Designing a minibinder against a bacterial DUF5619 protein

The target, a bacterial DUF5619 domain-containing protein, is represented by this sequence: MTDKSCPITPGVPDLSTIETVSLNPENTLQNYQKAMVIAKEQAEQRLEEYMLISWYDRDRDFESPPNTTEKSDDGPKDGYIHYGLNHGAKLKVDIENGRFVFFFTPIEW

The starting design is a minibinder of 69 residues: SKKIRKLIRALLRALDEGNVKVAKKIYRKLKREVRKQFGKSTKRFRMYLIILAGQIEALAIAQAEDDSN

Modelled complex:
């Protein structure tokens, strides 16, 4: 029934090299600041020293860094995803099914 | 270099504390120090400069929204 022989889908990020953590807290989080605290806890546990690369708050339709989506006419903002991948993200923390998404990299000295 | 490590850690602490003014001051010092570097690690630290600049801008924007409440 499903067709798995679809052609390559341009613009779909390849996250196969990134560890993904998907969280759905028992109580819905109030805002992105609460989500960021949780995401940073995940990064500290997995990466020790880390840097937040990019993130997205669906409630505000806000991506960090700002204005990284240059083709907004093609659908939802995806600049934070491409920015994260292009800048060495190793960890993605997805909170509440895409409501808050954070990309992190370990700091290498 | 120890100086670059100290500056990055200080900048990250300023971002965690929400202190955009201090973060910007540290960023300028860090940028100068990274630009002095020669060798294999220079590309990585220049990438970190880009990432940190983006986070400073995001914090500044988020604080401007909070101030308009």
């Amino acid at each position: 029934m499903t067709d798995k022989s679809c052609p390559i889908t341009p613009g779909v990020p390849d996250l196969s090299t990134i560890e993904t953590v998907s969280l759905n807290p028992e109580n819905t989080l109030q805002n992105y600041q609460k989500a960021m605290v949780i995401a940073k806890e995940q990064a500290e546990q997995r990466l020790e020293e880390y840097m937040l690369i990019s993130w997205y708050d669906r409630d505000r339709d806000f991506e960090s860094p700002p204005n990284t989506t240059e083709k907004s006419d093609d659908g939802p903002k995806d600049g934070y995803i491409h920015y994260g991948l292009n800048h060495g993200a190793k960890l993605k923390v997805d909170i509440e099914n895409g409501r808050f998404v954070f990309f992190f990299t370990p700091i290498e000295w | 270099s120890k100086k670059i490590r100290k500056l990055i850690r200080a900048l990250l602490r300023a971002l965690d504390e929400g202190n955009v003014k201090v973060a910007k001051k540290i960023y300028r010092k860090l940028k100068r120090e990274v630009r002095k570097q020669f060798g294999k690690s220079t590309k990585r630290f220049r990438m970190y400069l880009i990432i940190l600049a983006g986070q400073i801008e995001a914090l500044a924007i988020a604080q401007a929204e909070d101030d308009s409440n």

The site centres on target strand residues M51, L52 and I53, together with F62, S64, P66, H87 and the C-terminal tail, I107 to W109. The binder's third helix covers most of it. Binder Y48, I51 and L52 gather around target M51, binder Q55 hydrogen-bonds to target S64 and the backbone of I53, and binder R44 meets target E108. From the first helix, binder R5 and I8 rest on target W109, while R9 and D16 form salt bridges with target E49 and K40, respectively.

All the structures and binding outcomes described here are computed rather than measured. Each round makes one swap in the baseline, the best design so far, and the swap is carried forward only if the result scores above that baseline.

Round 1. E57F puts an aromatic ring in the binder's third helix, in place of a glutamate that lies against target P66. Computed binding is essentially unchanged, and the baseline stays. F57 also lies against P66, and binder L12 gains a contact with target M51. Aromatic rings often pair well with proline, but here the ring appears to offer no net advantage over glutamate.

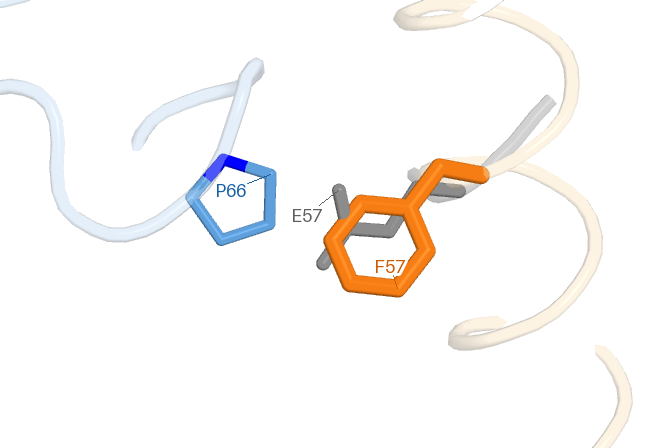
Close-up of E57F beside target P66, with the old side chain in gray, the new one in orange and the target in blue. These views use one predicted model apiece and draw its polar contacts as dashes; the text counts only contacts that most of the models share.

Round 2. Binder L52, in the third helix, touches target M51, and L52H replaces it with histidine. The modelled interface deteriorates, so leucine is retained. H52 still reaches M51, which suggests that the difference lies in the kind of contact: a polar imidazole is probably a poorer neighbour for the nonpolar methionine.

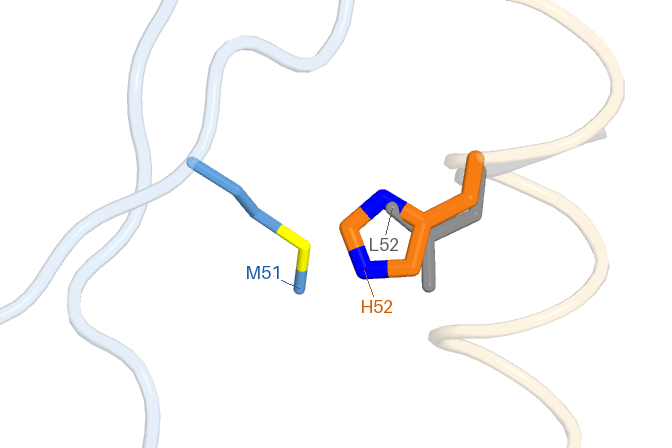
The L52H swap, shown with target M51.

Round 3. The swap Y48W enlarges a third-helix ring that contacts target M51 and I107 and hydrogen-bonds to the backbone of E108. The variant scores about level with the baseline and is set aside. W48 keeps the contacts with M51 and I107 and extends to target W109, but the hydrogen bond is gone, as is the packing of binder R44 against E108. The gains and losses plausibly cancel.

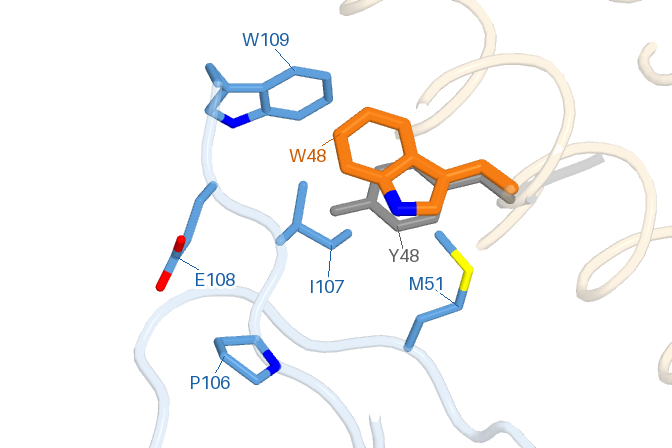
Y48W among target M51, P106, I107, E108 and W109.

Round 4. L52F tries phenylalanine in place of the binder leucine next to target M51. There is no appreciable change in computed binding, and L52 remains. The ring contacts the same methionine, while binder R44 picks up a hydrogen bond to the backbone of target W109. Comparison with histidine suggests that a ring can fit here, provided it is sufficiently hydrophobic.

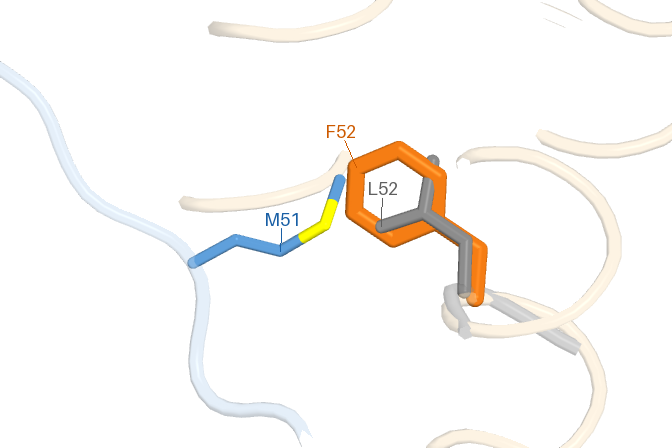
Target M51 next to the binder's L52F swap.

Round 5. Binder F45, in the third helix, only grazes target E108 and W109; F45D turns it into a small acid. The modelled interface holds steady, and the swap is not adopted. D45 has no persistent contact with the target, though binder R9 now leans on target W109. The phenylalanine seems to contribute little, despite its size.

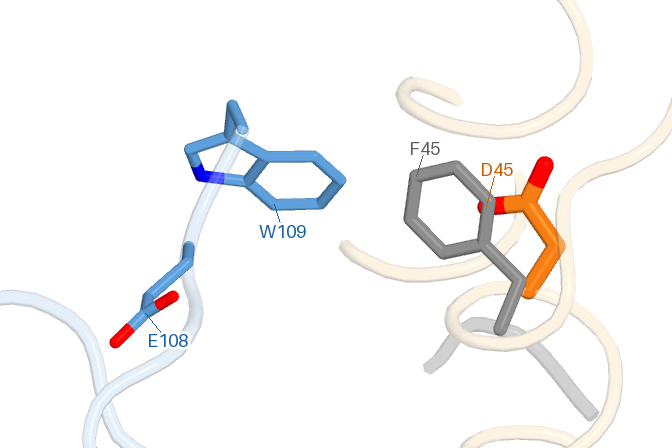
F45D with target E108 and W109.

Round 6. In the first helix, R5W replaces an arginine that rests on target W109. Computed binding goes down sharply, and the baseline keeps R5. The new tryptophan touches both W109 and I107 of the target, so the contacts do not explain the drop. One possibility is that the positive charge matters near the acidic end of the target, where arginine can also interact favourably with the face of an indole ring.

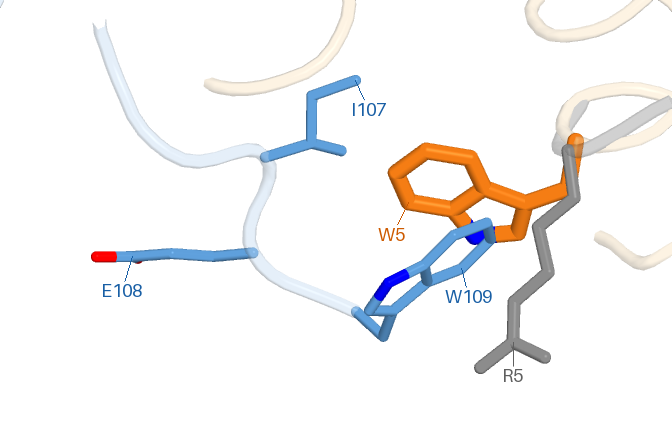
R5W alongside target I107, E108 and W109.

Round 7. R44K exchanges one basic residue for another in the third helix, where the arginine lies along target E108 and hydrogen-bonds to its backbone. The result is on a par with the baseline, which stands. K44 reproduces both the packing and the hydrogen bond. A long, positively charged donor appears to be enough, with no special need for the guanidinium group.

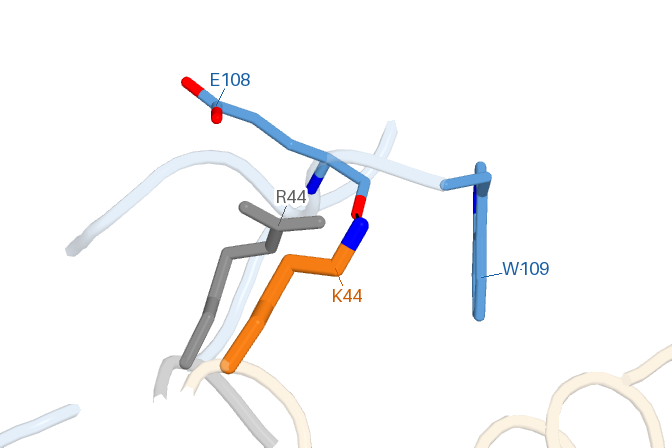
The R44K swap near target E108 and W109.

Round 8. Binder A58, in the third helix, makes only glancing contact with target W55, F62 and S64, and A58L gives it a larger side chain. This variant scores below the baseline and is dropped. L58 presses against target F62 and S64, and binder L12 gains contact with target M51, but binder Q55 no longer packs against target L52. The extra bulk may disturb the way the helix sits on the target's strands.

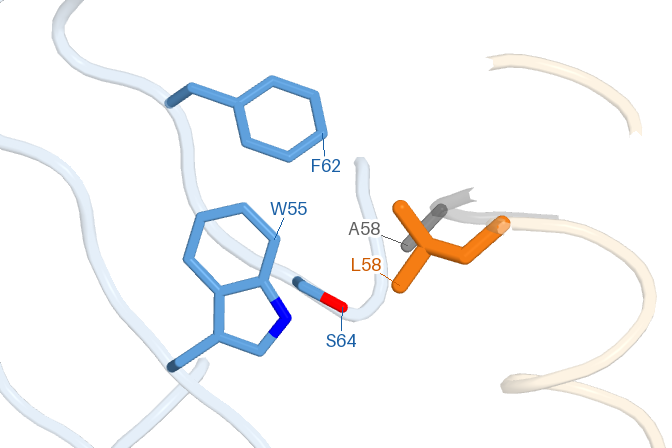
A58L with target W55, F62 and S64.

Round 9. G18R places an arginine in a binder loop, at a glycine with no lasting target contact. The modelled interface improves, and this design becomes the baseline. R18 hydrogen-bonds to target Y32 and lies against Q33, and binder D66 also gains a hydrogen bond to Y32. The likely benefit is that a long polar side chain can reach this target helix, although replacing a flexible glycine could also influence the loop itself.

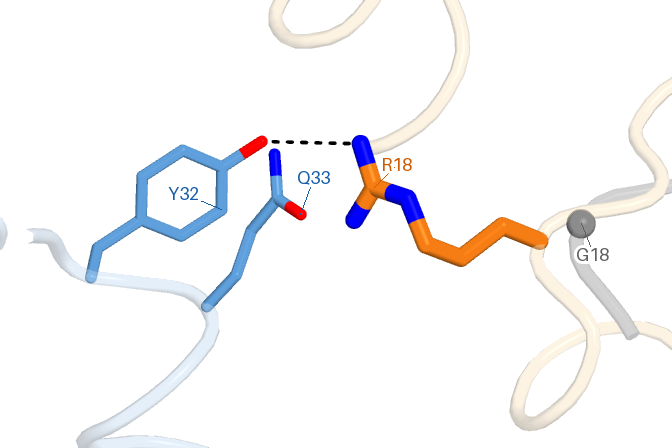
G18R beside target Y32 and Q33.

Round 10. With R18 in place, R44E reverses the charge of the binder residue that contacts target E108 and bonds to its backbone. The design scores far below the baseline, so R44 stays. E44 makes no stable contact with the target. Its carboxylate cannot donate a hydrogen bond to a backbone carbonyl and is probably repelled by E108, a reading that also fits the tolerance of lysine in round 7.

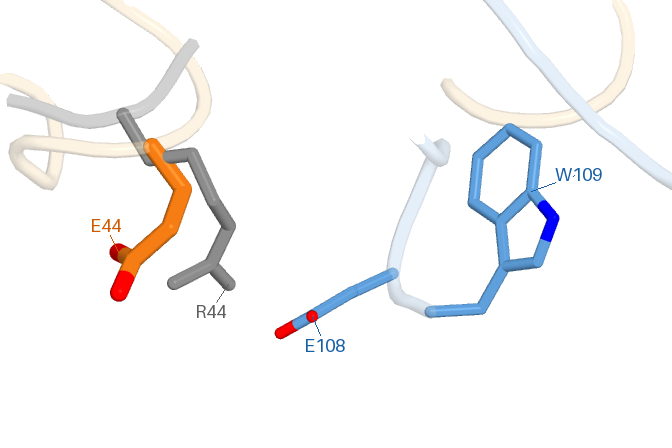
Target E108 and W109 with the R44E swap.

Round 11. E57A trims away most of the binder glutamate that touches target P66. Computed binding hardly moves, and the baseline is unchanged. The alanine has no regular contact with the target. Since glutamate, phenylalanine and alanine all fare alike, the contact between this position and P66 seems dispensable.

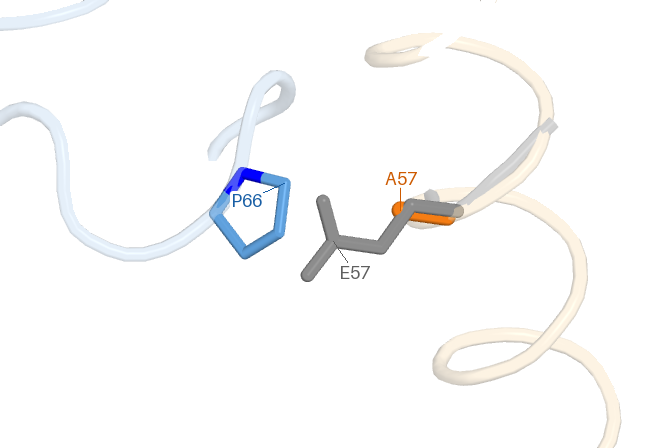
E57A, shown with target P66.

Round 12. Near the end of the third helix, binder D66 hydrogen-bonds to target Y32 and Q33 and forms a salt bridge with R60. The swap is D66V. Computed binding goes down, and aspartate is kept. V66 holds none of those partners, and binder R18 loses its own hydrogen bond to Y32. The aspartate probably supports a polar network that a short hydrocarbon side chain cannot join.

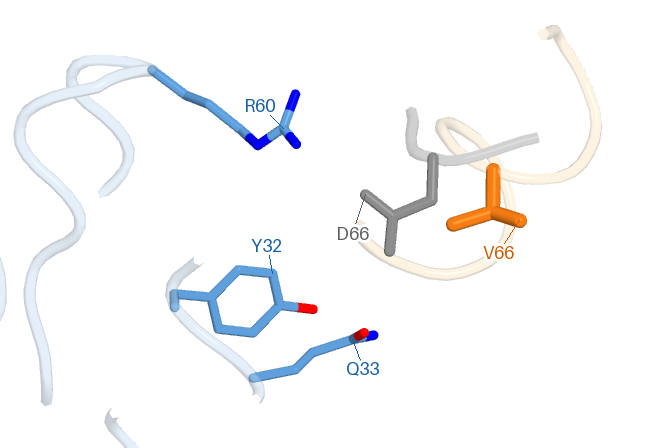
D66V with target Y32, Q33 and R60.

Round 13. A62N adds an amide at a third-helix position where alanine hydrogen-bonds to target R60 through its backbone. The variant scores above the baseline and replaces it, so N62 now goes forward with R18. The asparagine fits against target Y32 and F62 and hydrogen-bonds to R60, while binder D66 gives up its salt bridge to that arginine. A compact amide seems to suit this mixed aromatic and charged patch well enough to outweigh the loss.

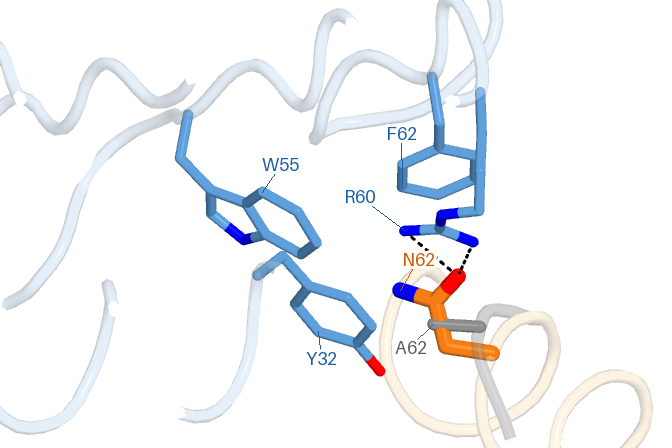
A62N among target Y32, W55, R60 and F62.

Round 14. S41K lengthens a serine early in the binder's third helix that has no consistent contact with the target. The modelled interface is rated much as before, and S41 remains. K41 lies against target W109 and hydrogen-bonds to its backbone. These additions may be offset by the cost of ordering a flexible lysine and removing water from it.

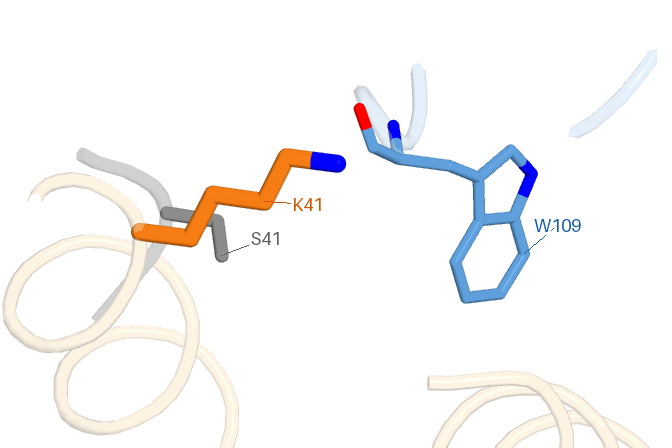
The S41K swap next to target W109.

Round 15. L52I shifts the branch point of the binder side chain that meets target M51. Computed binding stays about where it was, and the swap is not carried forward. I52 contacts the same methionine, consistent with a position that depends more on hydrophobic character than on exact shape.

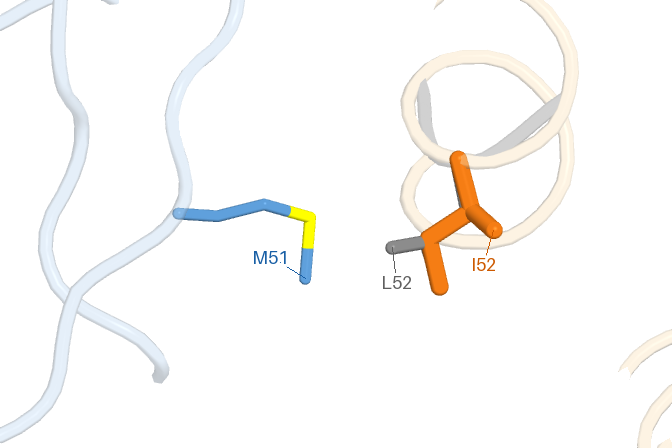
L52I beside target M51.

Round 16. Binder L12, in the first helix, just brushes target Y50 and I107; L12R makes it longer and charged. The design scores roughly even with the baseline, which keeps its leucine. R12 hydrogen-bonds to the backbone of Y50 and settles against I107. Partly burying a charge may cost about as much as those interactions return.

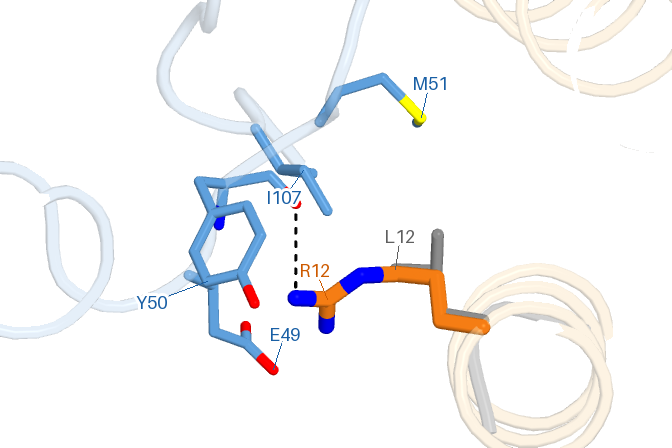
L12R with target E49, Y50, M51 and I107.

Round 17. L52Y substitutes tyrosine for the binder leucine facing target M51. The modelled interface neither improves nor deteriorates appreciably, and the baseline stands. Y52 maintains the contact with M51. Its ring presumably supplies enough nonpolar surface despite the hydroxyl, leaving histidine as the only residue tried here that lowers computed binding.

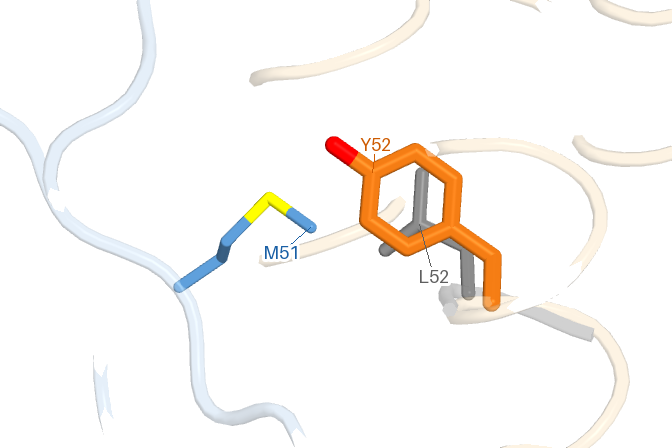
Target M51 with the L52Y swap.

The best design overall carries G18R and A62N. It scores far above the starting design, and its interface is predicted with confidence.

Its sequence is: SKKIRKLIRALLRALDERNVKVAKKIYRKLKREVRKQFGKSTKRFRMYLIILAGQIEALAINQAEDDSN

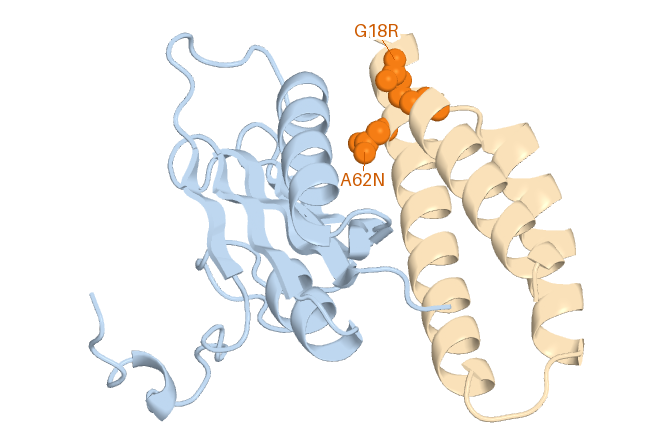
The whole final complex, with the target in pale blue, the binder in pale orange and the changed side chains, R18 and N62, as orange spheres.

For this target, the predictions favour a helix with a hydrophobic centre and polar contacts toward both ends. In the centre, binder M47, Y48, I51 and L52 cover target M51, I53, H87 and I107. Position 52 accepts leucine, isoleucine, phenylalanine or tyrosine, but histidine is disfavoured; position 48 takes tyrosine or tryptophan. Binder Q55 hydrogen-bonds to target W55, S64 and the I53 backbone in the final model, and nearby position 58 does better with alanine than with leucine. Binder M47, I51 and Q55 are never varied, nor are the salt-bridging R9 and D16, so their importance is inferred from contacts alone.

At the target's tail, the predictions favour positive side chains. Binder position 44 works with arginine or lysine against target E108, and position 5 with arginine against W109. Glutamate at 44 and tryptophan at 5 bring the largest falls in computed binding and are the clearest choices to avoid.

Around target Y32, Q33 and R60, the favoured binder residues are polar: arginine at 18, asparagine at 62 and aspartate rather than valine at 66. Their partners shift as the design changes. In the final model, binder E65 forms the salt bridge to target R60, D66 bonds to Q33, and R18 is no longer among the steady contacts, so its role there is less certain. The swaps tried at binder positions 12, 41, 45 and 57 make little difference, even when they add contacts. The predictions therefore favour preserving the hydrophobic centre and the basic residues at the tail, while adding hydrogen-bonding side chains near target Y32 and R60.